# Editing a minibinder against Protein LURP-one-related 12

The surface covered by this 88-residue helical minibinder was a patch of strands and neighbouring loops, where a tryptophan, a tyrosine and aliphatic side chains lay among polar ones. It belonged to the target, Protein LURP-one-related 12 from flowering plants (Mesangiospermae), and the sequence used may represent just one domain. All complexes here were modelled, and all binding outcomes were predicted from them rather than measured.

Target sequence: MRRTRVHEEPKLASDVPISKGFSTANKLTIWQKSLLFNGRGYTVYDNSTGELIFRVDNYASDWRVEMFLMDSTGNVLFTIKRSRKKLSFLERWEVFRGEVKDQGKPFIKATKAFGVASCKVSSAAGDEYEMRWSAQEGWSRIYQMPVGTLLVAEVNRKLGKATPGFLLGKDVYSLSVYPGMDQSTAMALVMINDAMR

Starting binder: MTVRRLAAKILFGEEVELSEVERLLRLYKKFAKDKSVYRELERIVEEHKRRNPDNPEVMSKESLREIQQVLHLNFTFDRLIEALEKAE

Here is the predicted structure of the unmutated complex.
């Protein structure tokens, strides 16, 4: 069978419809919730409209092992789990569509070696990404592979340093998602990156 | 411009006009029970005007960052939007 761009054309047309229609990156803001409210989570807003796009809620019993990415109404888009394999030299995370307890198959796998500020990502559809980050400079970048130079998403810390006497509302990040990258997939990878740090 | 879009531009944006900040402050003044946050925001706006007498109509990056920090310290985005929409 010829390379009729099957691995590019159908995916781009079906999996990232928003990006095909725009000439500029979509910018989002990730607002981390305070720990003072019985949990960790984020709300994610579209910068141009102020609309709530995603919610991340972690329940106390499950937040260390399992995270949920939800739409604005609370529907679970993805379940994100850390692999429980012990004695691994790799930290592995898996992303499942919808609310999956233990029976689904992941559509994204992310793997990081200990001590390395990069993470390899593969999807069931054959896409490959690499996440790279700098804790000192407060950025994370997601590149499309195999070329490794096509930036598809970028996170920068906007606010997040503690000031004396004030601990609320300090972690705010910007997320830019470039054409060709699905916003919900980018956000899931950002959540994994945050958990790996 | 809706209140949600105004707040998003001020809190999430990098280029903001003085008039947009002043509109947010007028709405905030109607709602605020505790005037200390309002006075701090007002102080930042007045200092911006003093520092930039020839071009006050675009918020300096430093002044905008100060406004963003004050708002982030005192509100979640959703609570700020609720208050501003009620005041509108």
């Amino acid at each position: 069978m010829r390379r009729t761009r099957v691995h590019e054309e159908p995916k781009l047309a079906s999996d990232v419809p928003i990006s095909k229609g725009f000439s500029t990156a979509n910018k989002l803001t990730i607002w981390q919730k305070s720990l003072l409210f019985n949990g960790r989570g984020y709300t994610v807003y579209d910068n141009s409209t102020g609309e709530l796009i995603f919610r991340v809620d972690n329940y106390a019993s499950d937040w260390r092992v399992e995270m949920f990415l939800m739409d604005s109404t609370g529907n679970v888009l993805f379940t994100i789990k850390r692999s429980r394999k012990k004695l691994s030299f790799l930290e592995r995370w898996e992303v499942f569509r919808g609310e999956v307890k233990d029976q689904g198959k992941p559509f994204i796998k992310a793997t990081k070696a200990f001590g390395v500020a990069s993470c390899k990502v593969s999807s069931a559809a054959g896409d490959e990404y690499e996440m790279r980050w700098s804790a000192q400079e407060g950025w994370s970048r997601i590149y499309q592979m195999p070329v490794g130079t096509l930036l598809v998403a970028e996170v920068n810390r906007k606010l997040g340093k503690a000031t004396p006497g004030f601990l609320l509302g300090k972690d705010v990040y910007s997320l830019s998602v470039y054409p060709g990258m699905d916003q919900s997939t980018a956000m899931a990878l950002v959540m994994i990156n945050d958990a790996m740090r | 411009m809706t209140v949600r879009r105004l707040a998003a531009k001020i809190l999430f944006g990098e280029e903001v006009e003085l008039s947009e900040v002043e509109r947010l402050l007028r709405l905030y003044k109607k709602f605020a029970k505790d005037k200390s946050v309002y006075r701090e925001l007002e102080r930042i706006v007045e200092e911006h005007k003093r520092r930039n007498p020839d071009n006050p109509e675009v918020m300096s990056k430093e002044s905008l960052r100060e406004i963003q920090q004050v708002l982030h310290l005192n509100f979640t985005f959703d609570r700020l939007i609720e208050a501003l929409e009620k005041a509108e």

Each mutant was made from the working design, the best binder so far, and compared with it. All edits were to the binder.

## p.Phe12Thr

In helix 1, binder Phe12 rested against target Thr29, Trp31, Tyr45 and Asn47, while its backbone hydrogen-bonded to target Lys158. The complex bearing p.Phe12Thr was predicted to be looser than that of the working design. The mutant could not be placed reliably, perhaps because small, polar threonine left the ring's space unfilled.

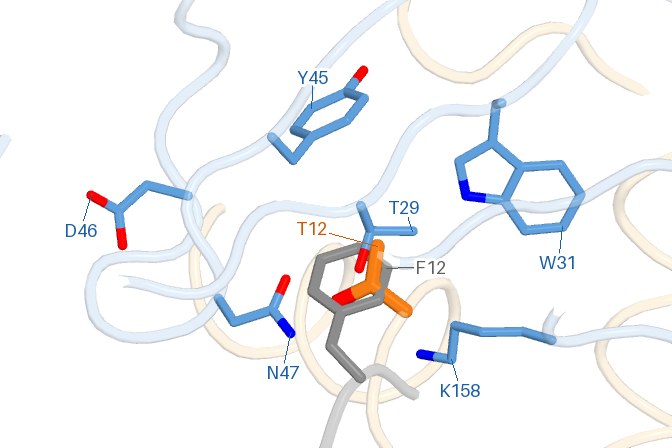
The p.Phe12Thr site, with the old side chain gray, the new one orange, and target residues including Thr29, Trp31 and Tyr45 blue. In every panel, a dashed line is a polar contact in that particular model; the text follows the consensus of the predictions, so the two can differ.

## p.His72Val, p.Leu73Tyr and p.Phe77Trp

Consider these edits together. In helix 4, binder His72 contacted target Trp31, Leu159 and Val172, and binder Leu73 grazed target Phe166 and Leu168. In helix 5, binder Phe77 met target Trp31, Tyr45 and Gly50. Predicted affinity was about unchanged, so the working design stayed.

Val72 and Trp77 kept their predecessors' partners, while Tyr73 made no lasting contact. Trp77 added a hydrogen bond to the target's Gly50 backbone, but binder Asp78 lost its bond to target Tyr45, so gains and losses may have cancelled.

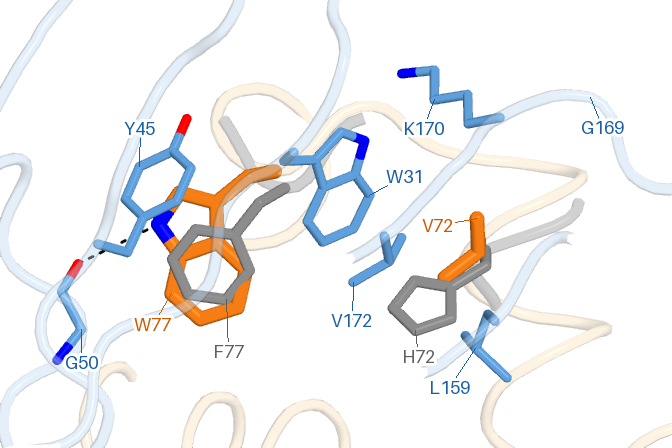
The p.His72Val and p.Phe77Trp sites with target Trp31, Tyr45, Gly50, Leu159 and Val172.

## p.Arg4Tyr

Binder Arg4, in helix 1, lay against target Gly50 and Glu51 and hydrogen-bonded to the Gly50 backbone. The takeaway for p.Arg4Tyr was that predicted binding deteriorated. No dependable arrangement emerged. A rigid, neutral ring probably suited this acidic loop less than flexible, positive arginine did.

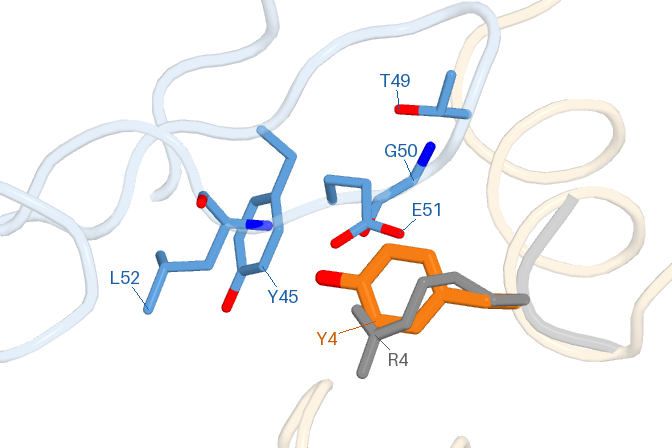
The p.Arg4Tyr site beside target Thr49, Gly50 and Glu51.

## p.Ala8Ser

Binder Ala8, also in helix 1, only brushed target Asn47, Thr49 and Gly50. With p.Ala8Ser, the modelled complex was likely looser. Its geometry was uncertain, and such light contacts explained little, though serine's lower helix propensity may have mattered.

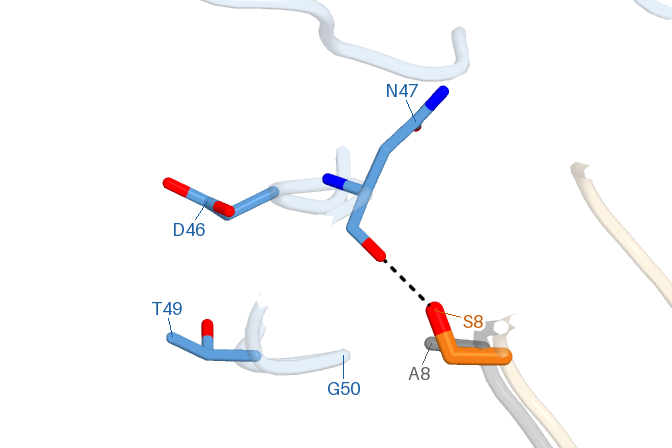
The p.Ala8Ser site with target Asn47, Thr49 and Gly50.

## p.Gln69Asp, p.His72Arg and p.Phe77Arg

Consider charges replacing binder Gln69, which skimmed target Leu159 from helix 4, and binder His72 and Phe77, which both touched target Trp31. Computed affinity was lowered. The model gave no trustworthy placement. Charges against a largely nonpolar patch could have been costly, but no edit was tested alone.

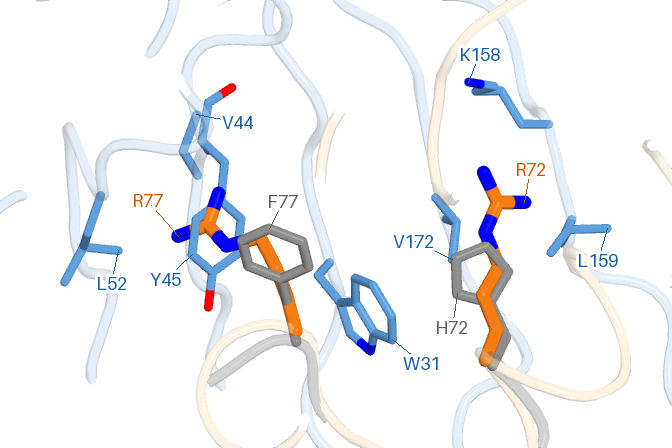
The p.His72Arg and p.Phe77Arg sites with target Trp31, Tyr45, Leu159 and Val172.

## p.Phe12Trp, p.Arg65Asn and p.Phe77Ile

Binder Phe12 and Phe77 shared target Trp31 and Tyr45, while binder Arg65, in helix 4, hydrogen-bonded to the target's Lys158 backbone. The takeaway for this trio was that expected binding deteriorated. New contacts could not be assigned. Tryptophan's bulk, asparagine's shorter reach or isoleucine's branching might each have contributed.

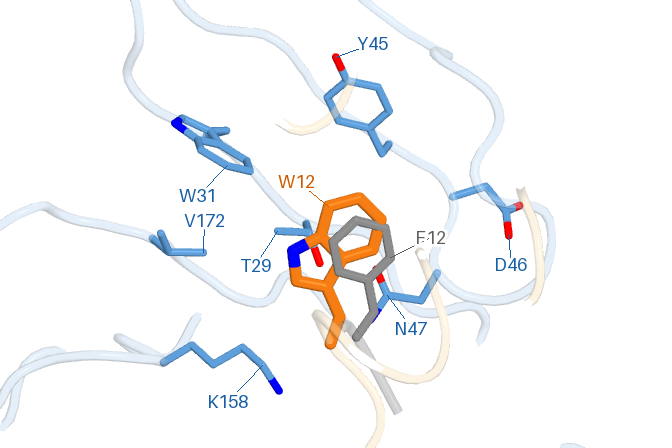
The p.Phe12Trp site among target Thr29, Trp31, Tyr45 and Asn47.

## p.Arg5Lys, p.Phe12His and p.Leu73Phe

Binder Arg5, in helix 1, leaned on target Thr49; binder Phe12 covered the patch around target Tyr45; and binder Leu73 lightly touched target Phe166 and Leu168. The complex with these edits was predicted to be looser. Its arrangement remained unresolved. Histidine's polarity was one plausible cause, inseparable from the other changes.

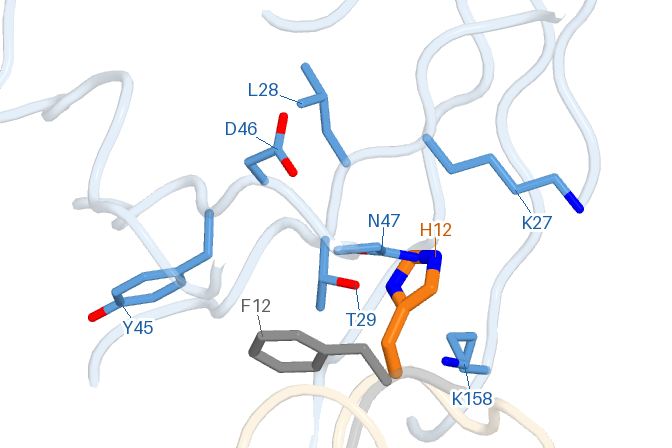
The p.Phe12His site with target Thr29, Tyr45, Asn47 and Lys158.

## p.Asp78Gly

Consider p.Asp78Gly, which removed the helix 5 side chain that hydrogen-bonded to target Tyr45. Predicted affinity fell relative to the working design. The mutant found no convincing position. An earlier mutant had lost this bond without a net penalty, so glycine's flexibility may also have unsettled the helix.

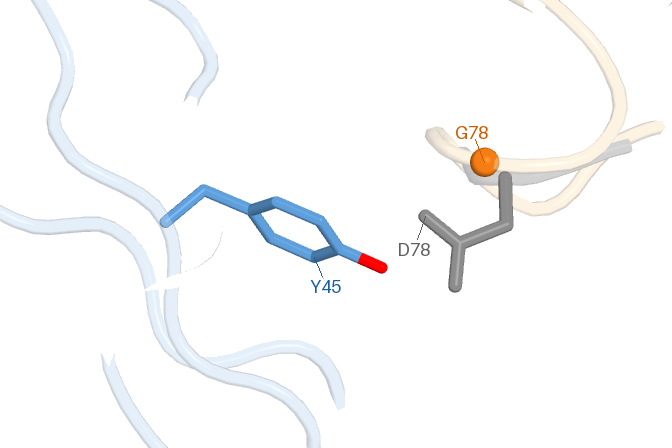
The p.Asp78Gly site beside target Tyr45.

## p.Arg4Phe, p.Phe12Arg and p.His72Tyr

Binder Arg4 engaged the target's Gly50 loop, while binder Phe12 and His72 both contacted target Trp31. The takeaway for these edits was that modelled binding worsened. No reliable interface was available to inspect. Positions 4 and 12 had each been sensitive alone, so the result said little about Tyr72.

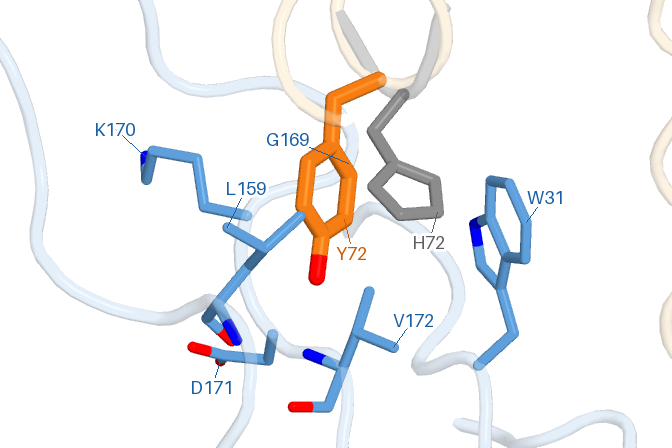
The p.His72Tyr site with target Trp31, Leu159, Lys170 and Val172.

## p.Arg4Ala, p.Phe12Tyr and p.Phe75Ser

Binder Phe75, in a loop, just reached target Trp31; binder Arg4 and Phe12 sat against target Gly50 and Tyr45, respectively. The complex bearing all three edits was expected to be looser. Its structure was uncertain. Losing arginine's hydrogen bond may have hurt, although either other edit could have too.

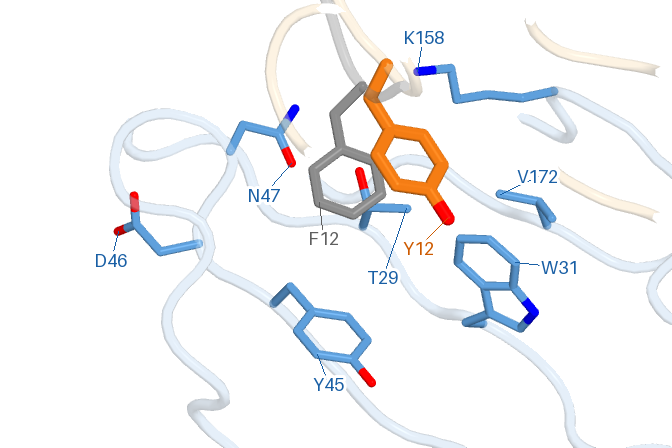
The p.Phe12Tyr site with target Thr29, Trp31, Tyr45 and Asn47.

## p.Thr76Asp

Consider p.Thr76Asp, in the loop before helix 5, where binder Thr76 made only glancing contact with target Trp31. Predicted affinity was raised, and the edit entered the working design. Asp76 formed a salt bridge with target Lys170. The gain probably came from giving a little-used position a charge complementary to its neighbour on the target.

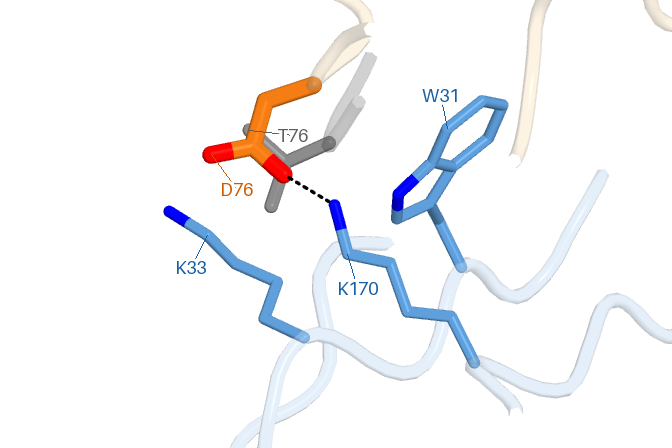
The p.Thr76Asp site with target Trp31, Lys33 and Lys170.

## p.His72Phe

Binder His72 now contacted target Trp31, Leu159, Lys170 and Val172 and hydrogen-bonded to the Lys170 backbone. The takeaway for p.His72Phe was that predicted binding improved, and the edit was carried forward.

Phe72 nestled against target Trp31 and Val172, and binder Leu11 also gained contact with that tryptophan. A nonpolar ring apparently suited this hydrophobic patch enough to outweigh the lost hydrogen bond.

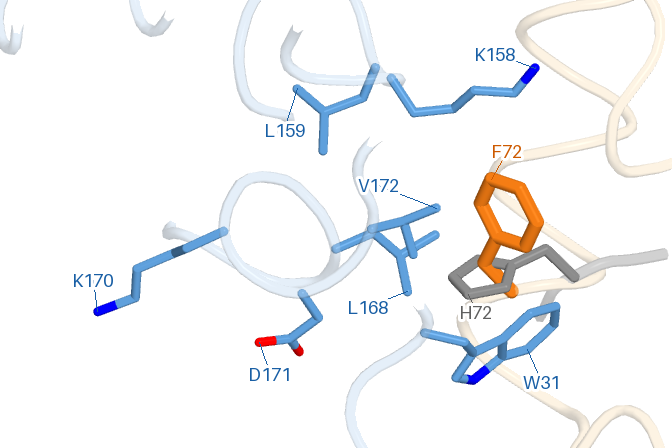
The p.His72Phe site among target Trp31, Leu159, Lys170 and Val172.

## p.Arg4Ser

By now, binder Arg4 formed a salt bridge with target Glu51 alongside its bond to the target's Gly50 backbone. The complex bearing p.Arg4Ser was predicted to be far looser. The model could not settle on a placement. Serine presumably lacked the reach and charge for this loop, consistent with tyrosine's earlier result.

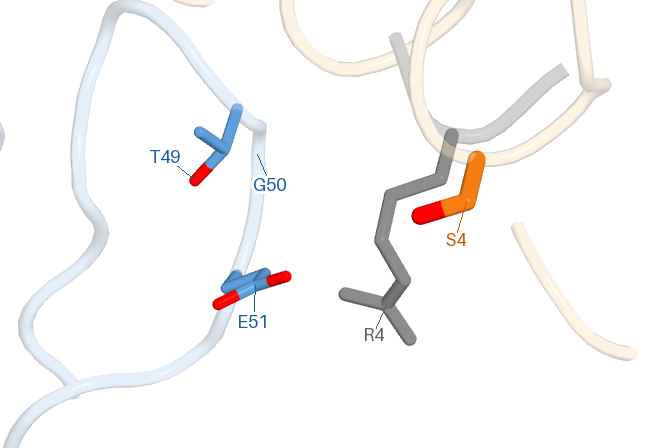
The p.Arg4Ser site beside target Thr49, Gly50 and Glu51.

## p.Leu73Asp, p.Phe77Pro and p.Asp78Ser

Consider this cluster. Binder Leu73 had no persistent target contact, binder Phe77 lay against target Trp31, Tyr45 and Gly50, and binder Asp78 touched and hydrogen-bonded to target Tyr45. Computed affinity rose, and all three edits joined the working design.

Asp73 remained without a steady partner, Pro77 contacted target Trp31 and Tyr45, and Ser78 preserved the hydrogen bond. Binder Phe12 gained a backbone hydrogen bond to target Asn47. Target Trp31 now met binder Asp76 but lost binder Leu11 and Phe12, while binder Arg5 left target Thr49. Proline often fits helix starts and aromatic faces, which may have helped, but no edit could be credited individually.

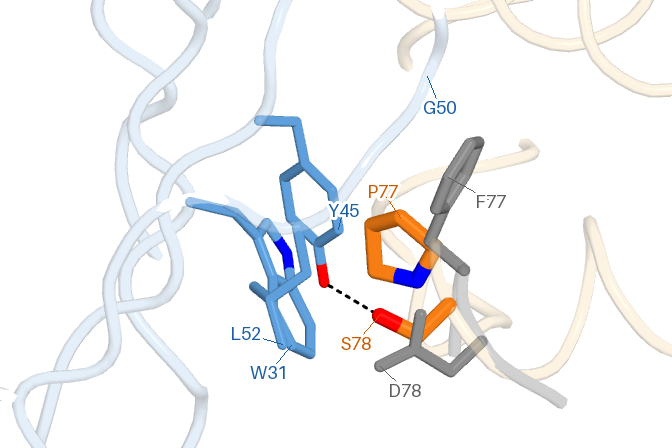
The p.Phe77Pro and p.Asp78Ser sites with target Trp31, Tyr45 and Gly50.

## p.Glu14Val

Binder Glu14, in a loop, made marginal contact with target Lys27. The takeaway for p.Glu14Val was that predicted binding deteriorated sharply. Val14 had no stable target partner, while binder Ala8 gained contact with target Thr49. These contacts did not explain so large a loss; weaker attraction to the lysine was one possibility.

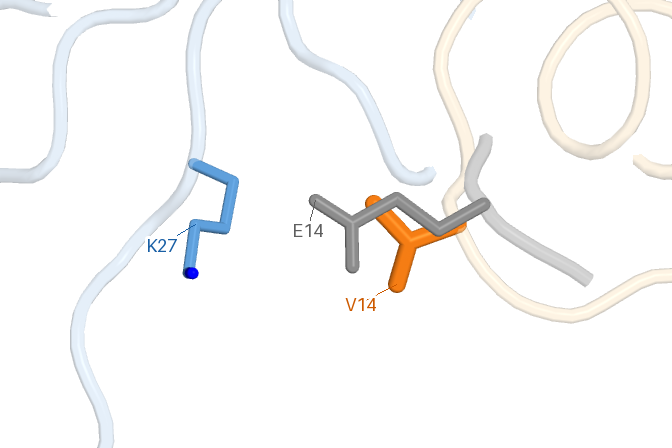
The p.Glu14Val site beside target Lys27.

## p.Phe12Tyr, p.Asp76Leu and p.Ser78Val

Binder Phe12 contacted target Thr29, Tyr45 and Asn47, binder Asp76 rested on target Trp31, and binder Ser78 hydrogen-bonded to target Tyr45. The modelled complex with these edits was likely much looser. No credible binding geometry emerged. Valine's missing hydroxyl, leucine's missing charge and tyrosine's added hydroxyl were all possible causes.

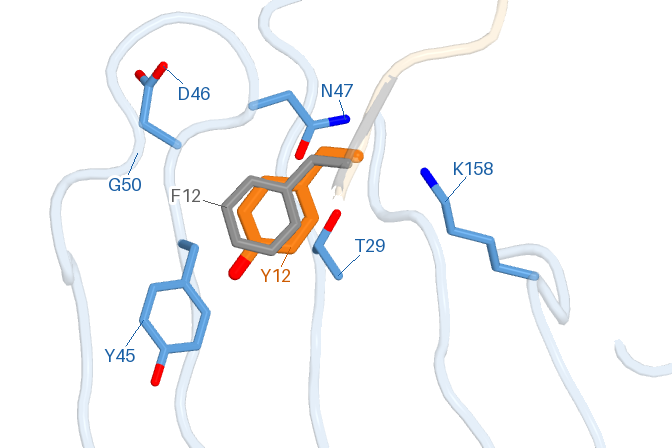
The p.Phe12Tyr site with target Thr29, Tyr45, Asn47 and Lys158.

## What this target wanted from a binder

The best design carried p.His72Phe, p.Leu73Asp, p.Thr76Asp, p.Phe77Pro and p.Asp78Ser. It was predicted to bind far better than the start, with a confidently modelled interface.

Final binder: MTVRRLAAKILFGEEVELSEVERLLRLYKKFAKDKSVYRELERIVEEHKRRNPDNPEVMSKESLREIQQVLFDNFDPSRLIEALEKAE

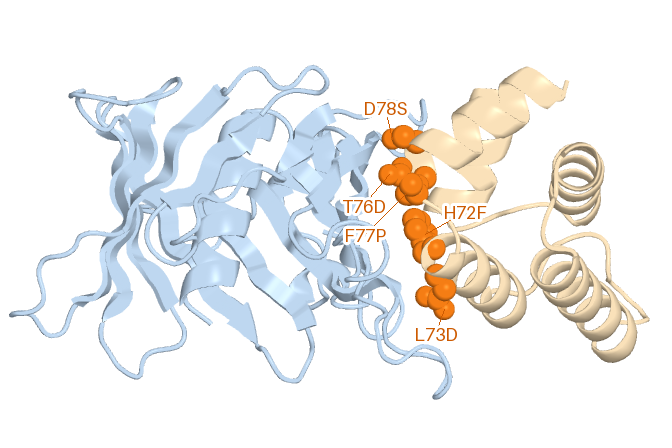
The whole final complex, with the target pale blue, the binder pale orange and side chains differing from the start as orange spheres.

The predictions favored nonpolar rings over the target's strands: binder Phe12 against target Thr29 and Tyr45, and binder Phe72 against target Trp31, Leu159 and Val172. Around them, they favored long, positive Arg4 at the target's Gly50 loop and acidic residues at binder positions 14 and 76, although Asp76 ended against target Trp31 without its earlier salt bridge. Binder Pro77 and a hydrogen-bonding Ser78, both at target Tyr45, were favored as a package with binder Asp73. Binder Arg65 finished against target Leu159 but was never tested alone.

The predictions disfavored tyrosine or serine at binder position 4, serine at 8, threonine at 12, valine at 14 and glycine at 78. On the weaker evidence of combined edits, they also argued against the other replacements tried for Phe12 and against arginines facing the target's Trp31 patch.